# Fitting a nanobody to a DUF5615 protein

A tyrosine on a helix marks our site on the DUF5615 domain-containing protein from Methanobrevibacter, where the binder, a nanobody, also meets several neighboring loops. Every structure and binding effect here is inferred by computation, and none has been measured.

Target sequence: MVVFNMEFICPVLGEGDERDFIAIGHAENFKIAVFTDLDMYHEGCKYLGVSGYEPIKVSDKLFKDLAKKDDEFTGIIVNIHNEKKIINKEELERL

Starting nanobody: QVQLQESGGGLVQAGGSLRLSCAASGSDSVPNVMGWYRQAPGKLRELVAAINIDGVINYADSVKGRFTISRDNAKNTVYLQMNSLKAEDTAVYYCNALLQVSLRFLEYWGQGTQVTVSS

Numbering runs sequentially along each chain, without an antibody scheme. The nanobody's binding loops CDR1 and CDR2 gather around that tyrosine, target Y47, while CDR3 lies along the target loop from I22 to A27. Each round mutates the reference, meaning the best design so far.

## Round 1: Y108L

Binder Y108, in CDR3, only grazes target H26. Does leucine here raise binding?

Prediction: It doesn't; it lowers it, so the starting design remains the reference.

L108 finds no stable contact. Binder L103 leaves target L13 and D20, and binder R104 loses its hydrogen bond to target G25, suggesting a disturbance along CDR3.

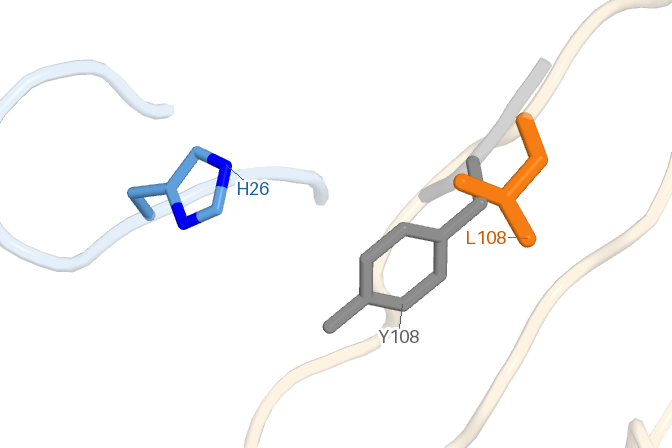
Y108L beside target H26, with the old side chain gray, the new one orange and the target blue. Here and below, any dashes link polar atoms that lie close in one sampled model; the text counts only contacts that most of the models share.

## Round 2: R104L

Binder R104, in CDR3, lies against target A23, G25, H26 and A27 and hydrogen-bonds to the G25 backbone. Is R104L better, worse or a tie?

Prediction: Better. This becomes the reference.

L104 rests on target A23, I24, H26 and A27. New backbone hydrogen bonds join binder L103 to target A23 and binder E107 to target G25. L103 also trades target L13 for Y53, and binder L106 eases off target H26. A compact hydrophobic side chain probably lets the two backbones pair more closely.

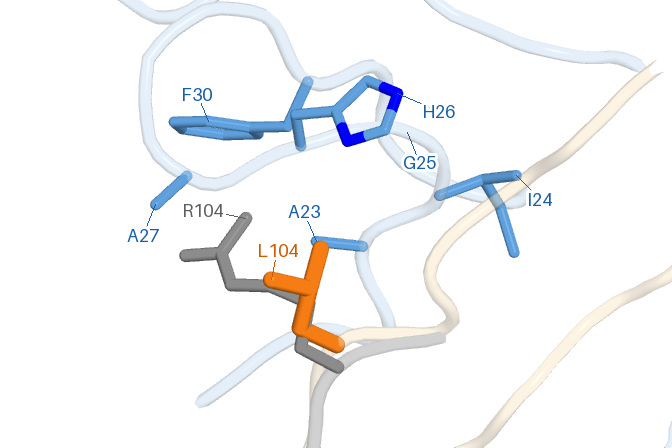
R104L against target A23 through A27 and F30.

## Round 3: V33L/L98V/L106V

Binder V33, in CDR1, touches target Y47. In CDR3, L98 brushes target I24, Y47, L48 and I80, while L106 skims target G25 and H26. Do we keep or toss V33L/L98V/L106V?

Prediction: Toss; binding worsens sharply.

The variant cannot be placed reliably on the target, and we cannot assign the loss to any one mutation.

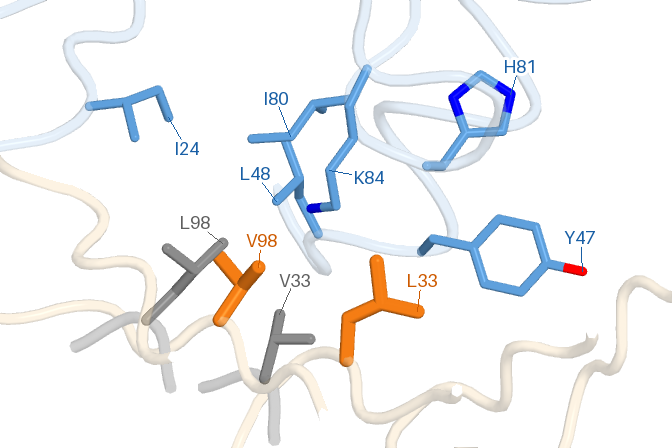
V33L and L98V near target I24, Y47, L48 and I80.

## Round 4: F105L

Binder F105, in CDR3, nestles among target I22, I24, L48 and V50, its backbone paired with target A23 and G25. Does leucine strengthen binding?

Prediction: It doesn't; it weakens it greatly. F105 stays.

L105 keeps the backbone bonds but misses target V50, and binder L104 loses target I24. Binder N32 and V33 gain contact with target L48. Leucine seems too small to fill this hydrophobic pocket.

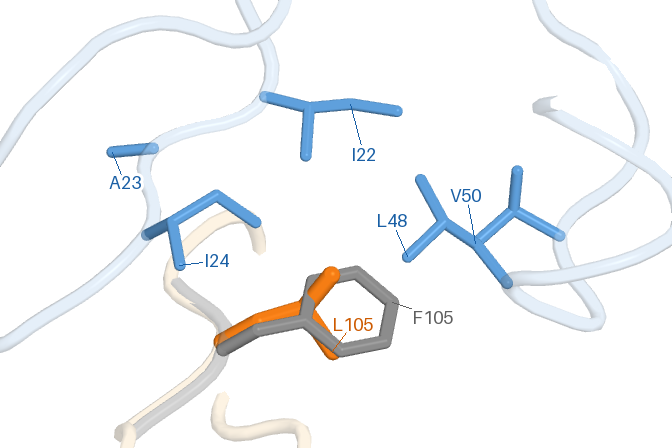
F105L among target I22, I24, L48 and V50.

## Round 5: Y108T

We return to binder Y108 and its faint contact with target H26. How would you tag Y108T: better, worse or tie?

Prediction: Tie. The reference is unchanged.

T108 has no lasting contact. Binder Y37 gains a hydrogen bond to target Y47, while binder E107 loses one to target H26. The ring appears dispensable, so its removal alone cannot explain leucine's result.

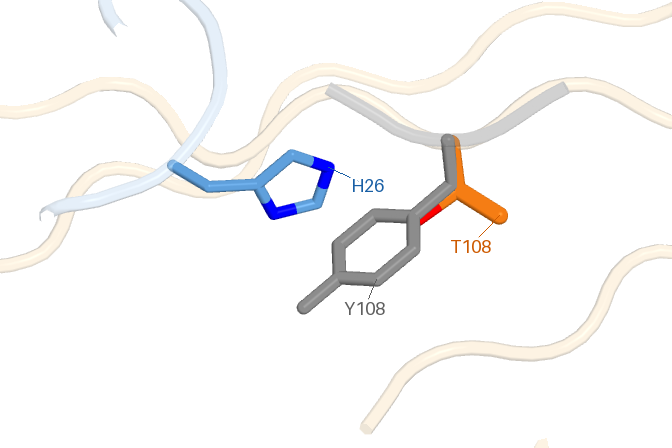
Y108T next to target H26.

## Round 6: N52Q

Binder N52, in CDR2, hydrogen-bonds to the backbone of target K46 and Y47. Glutamine carries the same amide one carbon farther out. Keep or toss?

Prediction: Toss; binding is much worse.

Q52 holds target K46 but loses the Y47 bond. Binder Y37 gains bonds to target Y47 and I80, and binder L47 meets target H81. Asparagine's shorter reach probably matches this stretch of backbone.

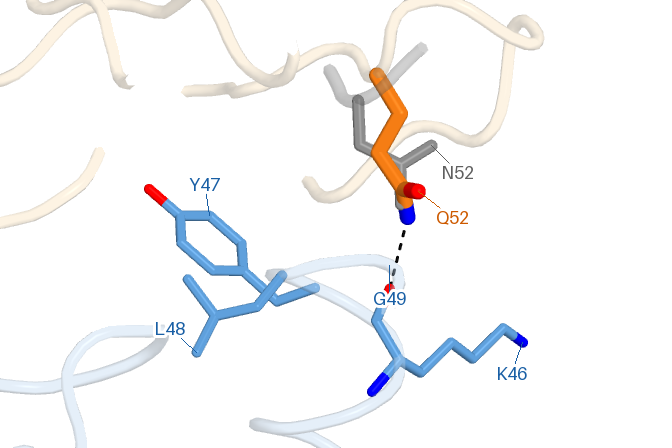
N52Q alongside target K46 through G49.

## Round 7: D54H

Binder D54, in CDR2, just reaches target G49. Does exchanging its negative charge for a histidine ring raise binding?

Prediction: It doesn't; binding is about flat, and D54 stays.

H54 is equally peripheral, which may explain the tolerance. Binder V33 gains contact with target L48, and binder Y37 bonds to target Y47, without evident benefit.

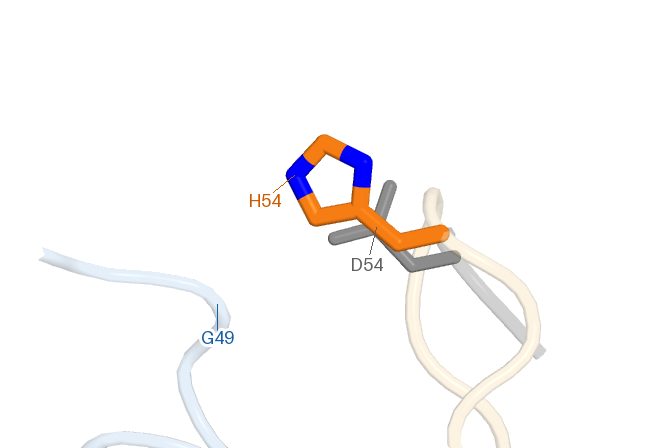
D54H near target G49.

## Round 8: A50R/F105N/E107I

Binder A50, in CDR2, touches target Y47, and binder F105 fills the hydrophobic pocket. In CDR3, E107 contacts target I24, G25 and H26 and forms a salt bridge with target K84. Is A50R/F105N/E107I better, worse or tied?

Prediction: Far worse, so we discard it.

No dependable bound arrangement emerges. Crowding at Y47, a polar group in the pocket and the missing salt bridge could all contribute, but this round cannot separate them.

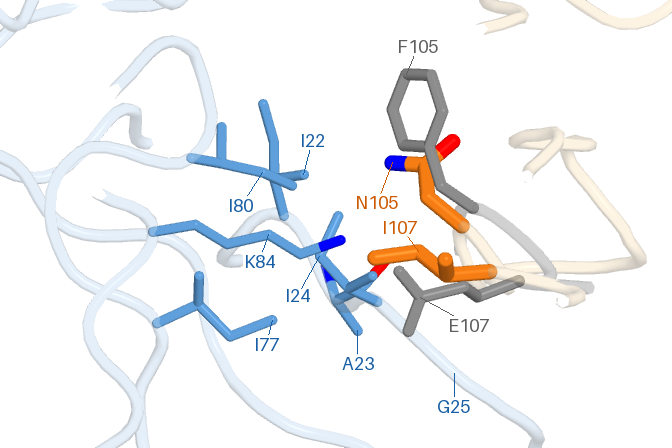
F105N and E107I, overlaid on the reference pose, near target I22 through G25 and K84.

## Round 9: F105W

Consider binder F105 again, enclosed by target I22, I24, L48 and V50. Do we keep or toss the larger tryptophan?

Prediction: Toss; binding worsens.

W105 retains those partners and its backbone bonds, and binder V33 gains target L48. However, binder L103 loses target Y53, binder L104 loses target I24, and binder E107 unpairs from target G25. The extra bulk probably displaces its CDR3 neighbors.

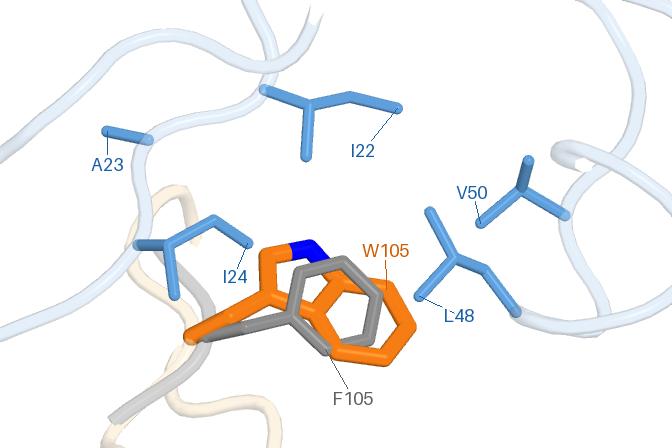
F105W among target I22, I24, L48 and V50.

## Round 10: L104W

Binder L104 covers target A23, I24, H26 and A27. Does tryptophan improve binding?

Prediction: It doesn't; it reduces it. L104 stays.

W104 reaches target F30 but gives up I24, and binder E107 loses its backbone bond to target G25. That bond is also absent with arginine at 104, suggesting that large side chains hinder the pairing.

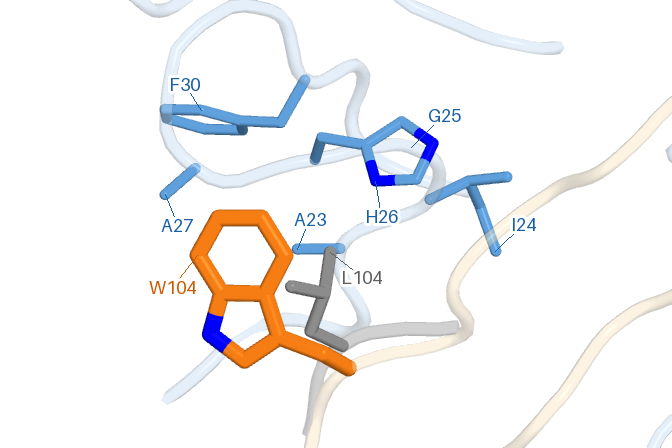
L104W against target A23 through A27 and F30.

## Round 11: L98P

Binder L98, near the start of CDR3, lightly touches target I24, Y47, L48 and I80. Which tag fits L98P: better, worse or tie?

Prediction: Worse, by a wide margin. L98 stays.

The variant has no trustworthy placement. Proline restricts the backbone and removes a hydrogen-bond donor, so it may distort the base of the loop.

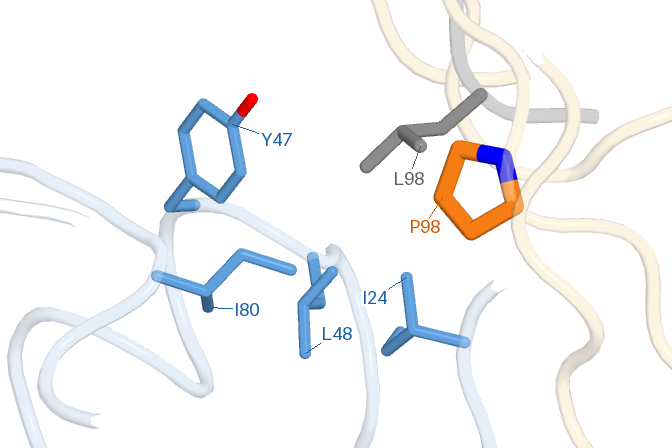
L98P near target I24, Y47, L48 and I80.

## Round 12: L103F

Binder L103, in CDR3, leans on target D20 and Y53 and pairs its backbone with target A23. Phenylalanine here: keep or toss?

Prediction: Either, since binding is essentially unaffected. The reference stands.

F103 loses Y53 but keeps D20 and the A23 bond. The backbone may matter more here than the side chain.

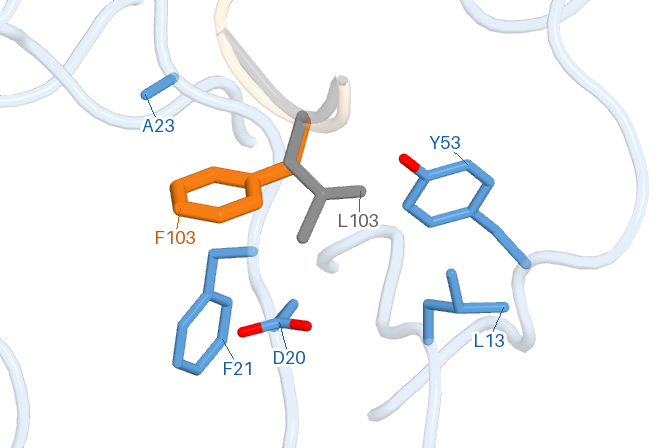
L103F near target D20, A23 and Y53.

## Round 13: L106E

Binder L106 makes only glancing contact with target G25 and H26. Does a negatively charged glutamate raise binding?

Prediction: It does, and L106E joins R104L in the reference.

E106 touches the same residues just as lightly, so the contacts do not explain the gain. A charged group may simply suit an exposed position.

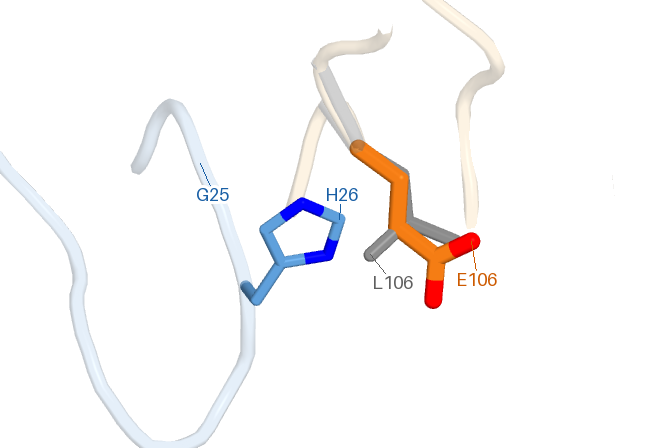
L106E beside target G25 and H26.

## Round 14: V30I/P31I/L103A

Binder V30 and P31, in CDR1, have no persistent target contact, while binder L103 rests on target D20 and Y53. Is V30I/P31I/L103A better, worse or a tie?

Prediction: Better. All three mutations enter the reference.

Neither isoleucine engages the target steadily, and A103 keeps only the backbone bond to target A23. No new contact accounts for the improvement, although CDR1 might change shape.

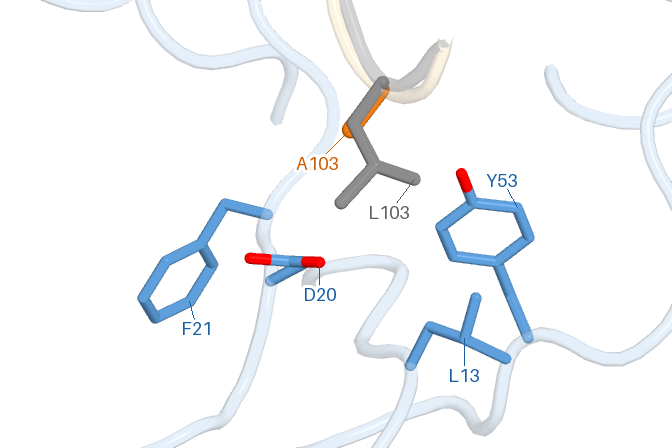
L103A near target L13, D20, F21 and Y53.

## Round 15: A103L

Binder A103 now holds target A23 through its backbone alone. Should we keep or toss a return to leucine?

Prediction: Either; binding hardly changes, and A103 stays.

L103 regains target D20 and Y53, so those contacts seem to add little. This points toward the CDR1 pair as the source of the previous gain, without distinguishing between them.

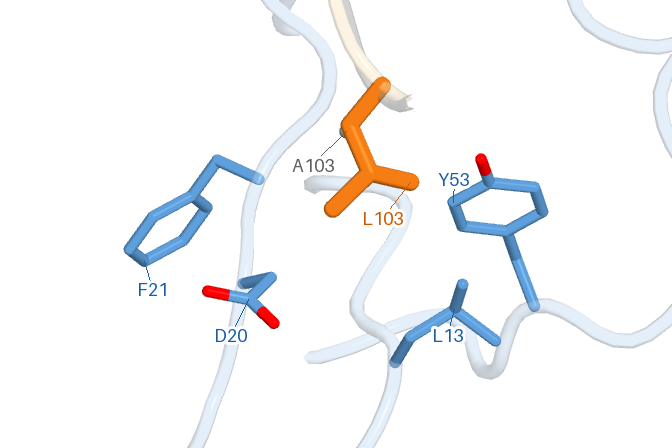
A103L near target L13, D20, F21 and Y53.

## Round 16: E107Q

Binder E107 touches target I24, bonds through its backbone to target G25 and H26, and pairs its charge with target K84. Does the similarly shaped glutamine increase binding?

Prediction: It doesn't; binding falls steeply. E107 stays.

Q107 preserves these contacts, except that the salt bridge becomes an ordinary hydrogen bond. The negative charge is therefore the likely requirement.

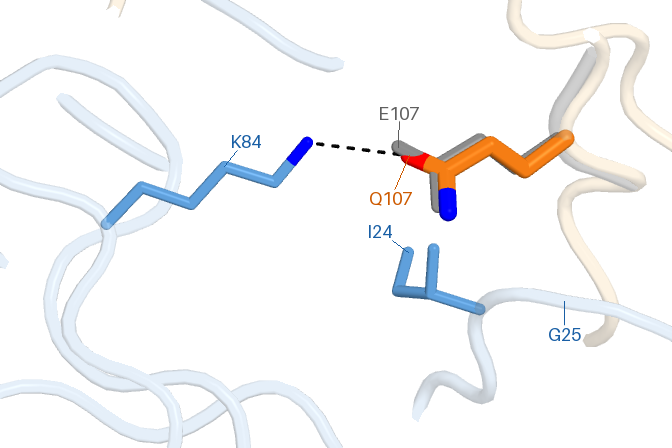
E107Q with target I24, G25 and K84.

## Round 17: L98I

Binder L98 sits at the fringe of target I24, Y47, L48 and I80. Is its isomer isoleucine better, worse or tied?

Prediction: Worse. We retain leucine.

I98 presses on target L48, as does binder V33, and binder Y37 bonds to target Y47. Meanwhile, binder F105 loses target L48. Branching closer to the backbone may upset the packing around the pocket.

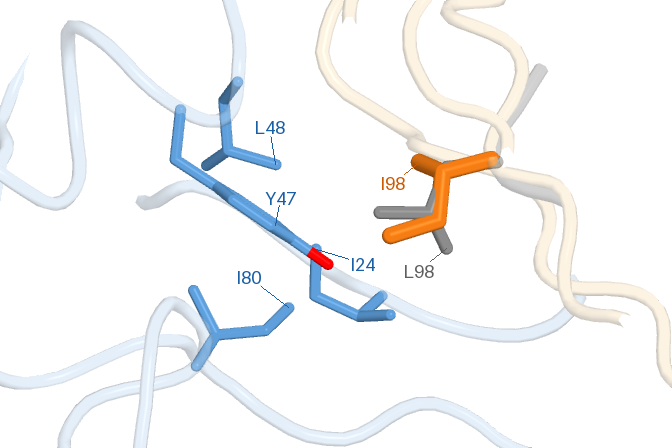
L98I near target I24, Y47, L48 and I80.

## Round 18: V33F

Binder V33 sits against target Y47. Do we keep or toss an aromatic phenylalanine here?

Prediction: Toss; binding worsens greatly.

F33 still touches Y47, and binder Y37 gains bonds to target Y47 and I80. But binder N52 loses its bonds to target K46 and Y47, and binder N58 leaves Y47. The ring probably crowds CDR2 away.

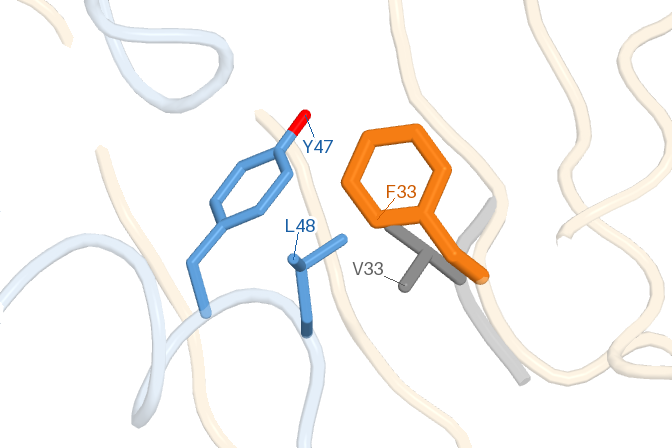
V33F beside target Y47 and L48.

## The resulting design: V30I/P31I/L103A/R104L/L106E

The best design comes from round 14. It is predicted to bind far better than the start, and its interface is modelled with confidence.

Final sequence: QVQLQESGGGLVQAGGSLRLSCAASGSDSIINVMGWYRQAPGKLRELVAAINIDGVINYADSVKGRFTISRDNAKNTVYLQMNSLKAEDTAVYYCNALLQVSALFEEYWGQGTQVTVSS

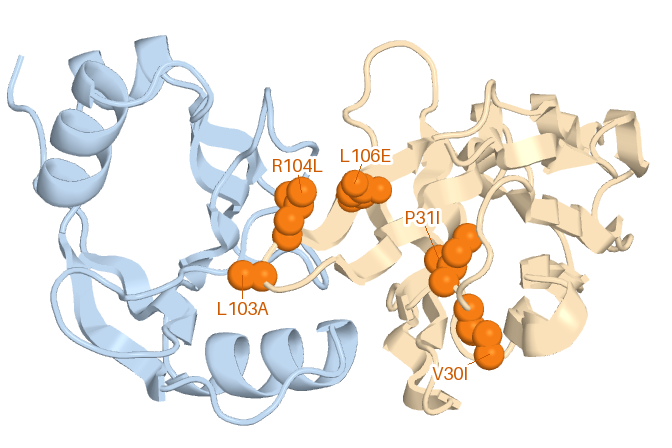
The final complex, with the target pale blue, the binder pale orange and side chains that differ from the start as orange spheres.

## What does this target want?

The predictions favor a CDR3 whose backbone pairs with target A23 and G25. Binder positions 104, 105 and 107 carry this part of the interface: a medium-sized hydrophobic leucine at 104, phenylalanine in the pocket at 105, and a negative charge at 107 facing target K84. Around target Y47, they favor a small valine at binder 33 and asparagine's short amide at binder 52.

Elsewhere on the binder, they prefer leucine at 98, glutamate at 106 and, tentatively, the isoleucine pair at 30 and 31, while 54 and 103 tolerate the substitutions tried. They argue against extra bulk at 33 or 104, a longer amide at 52, proline or isoleucine at 98, a smaller or larger residue at 105, a neutral one at 107, and leucine at 108.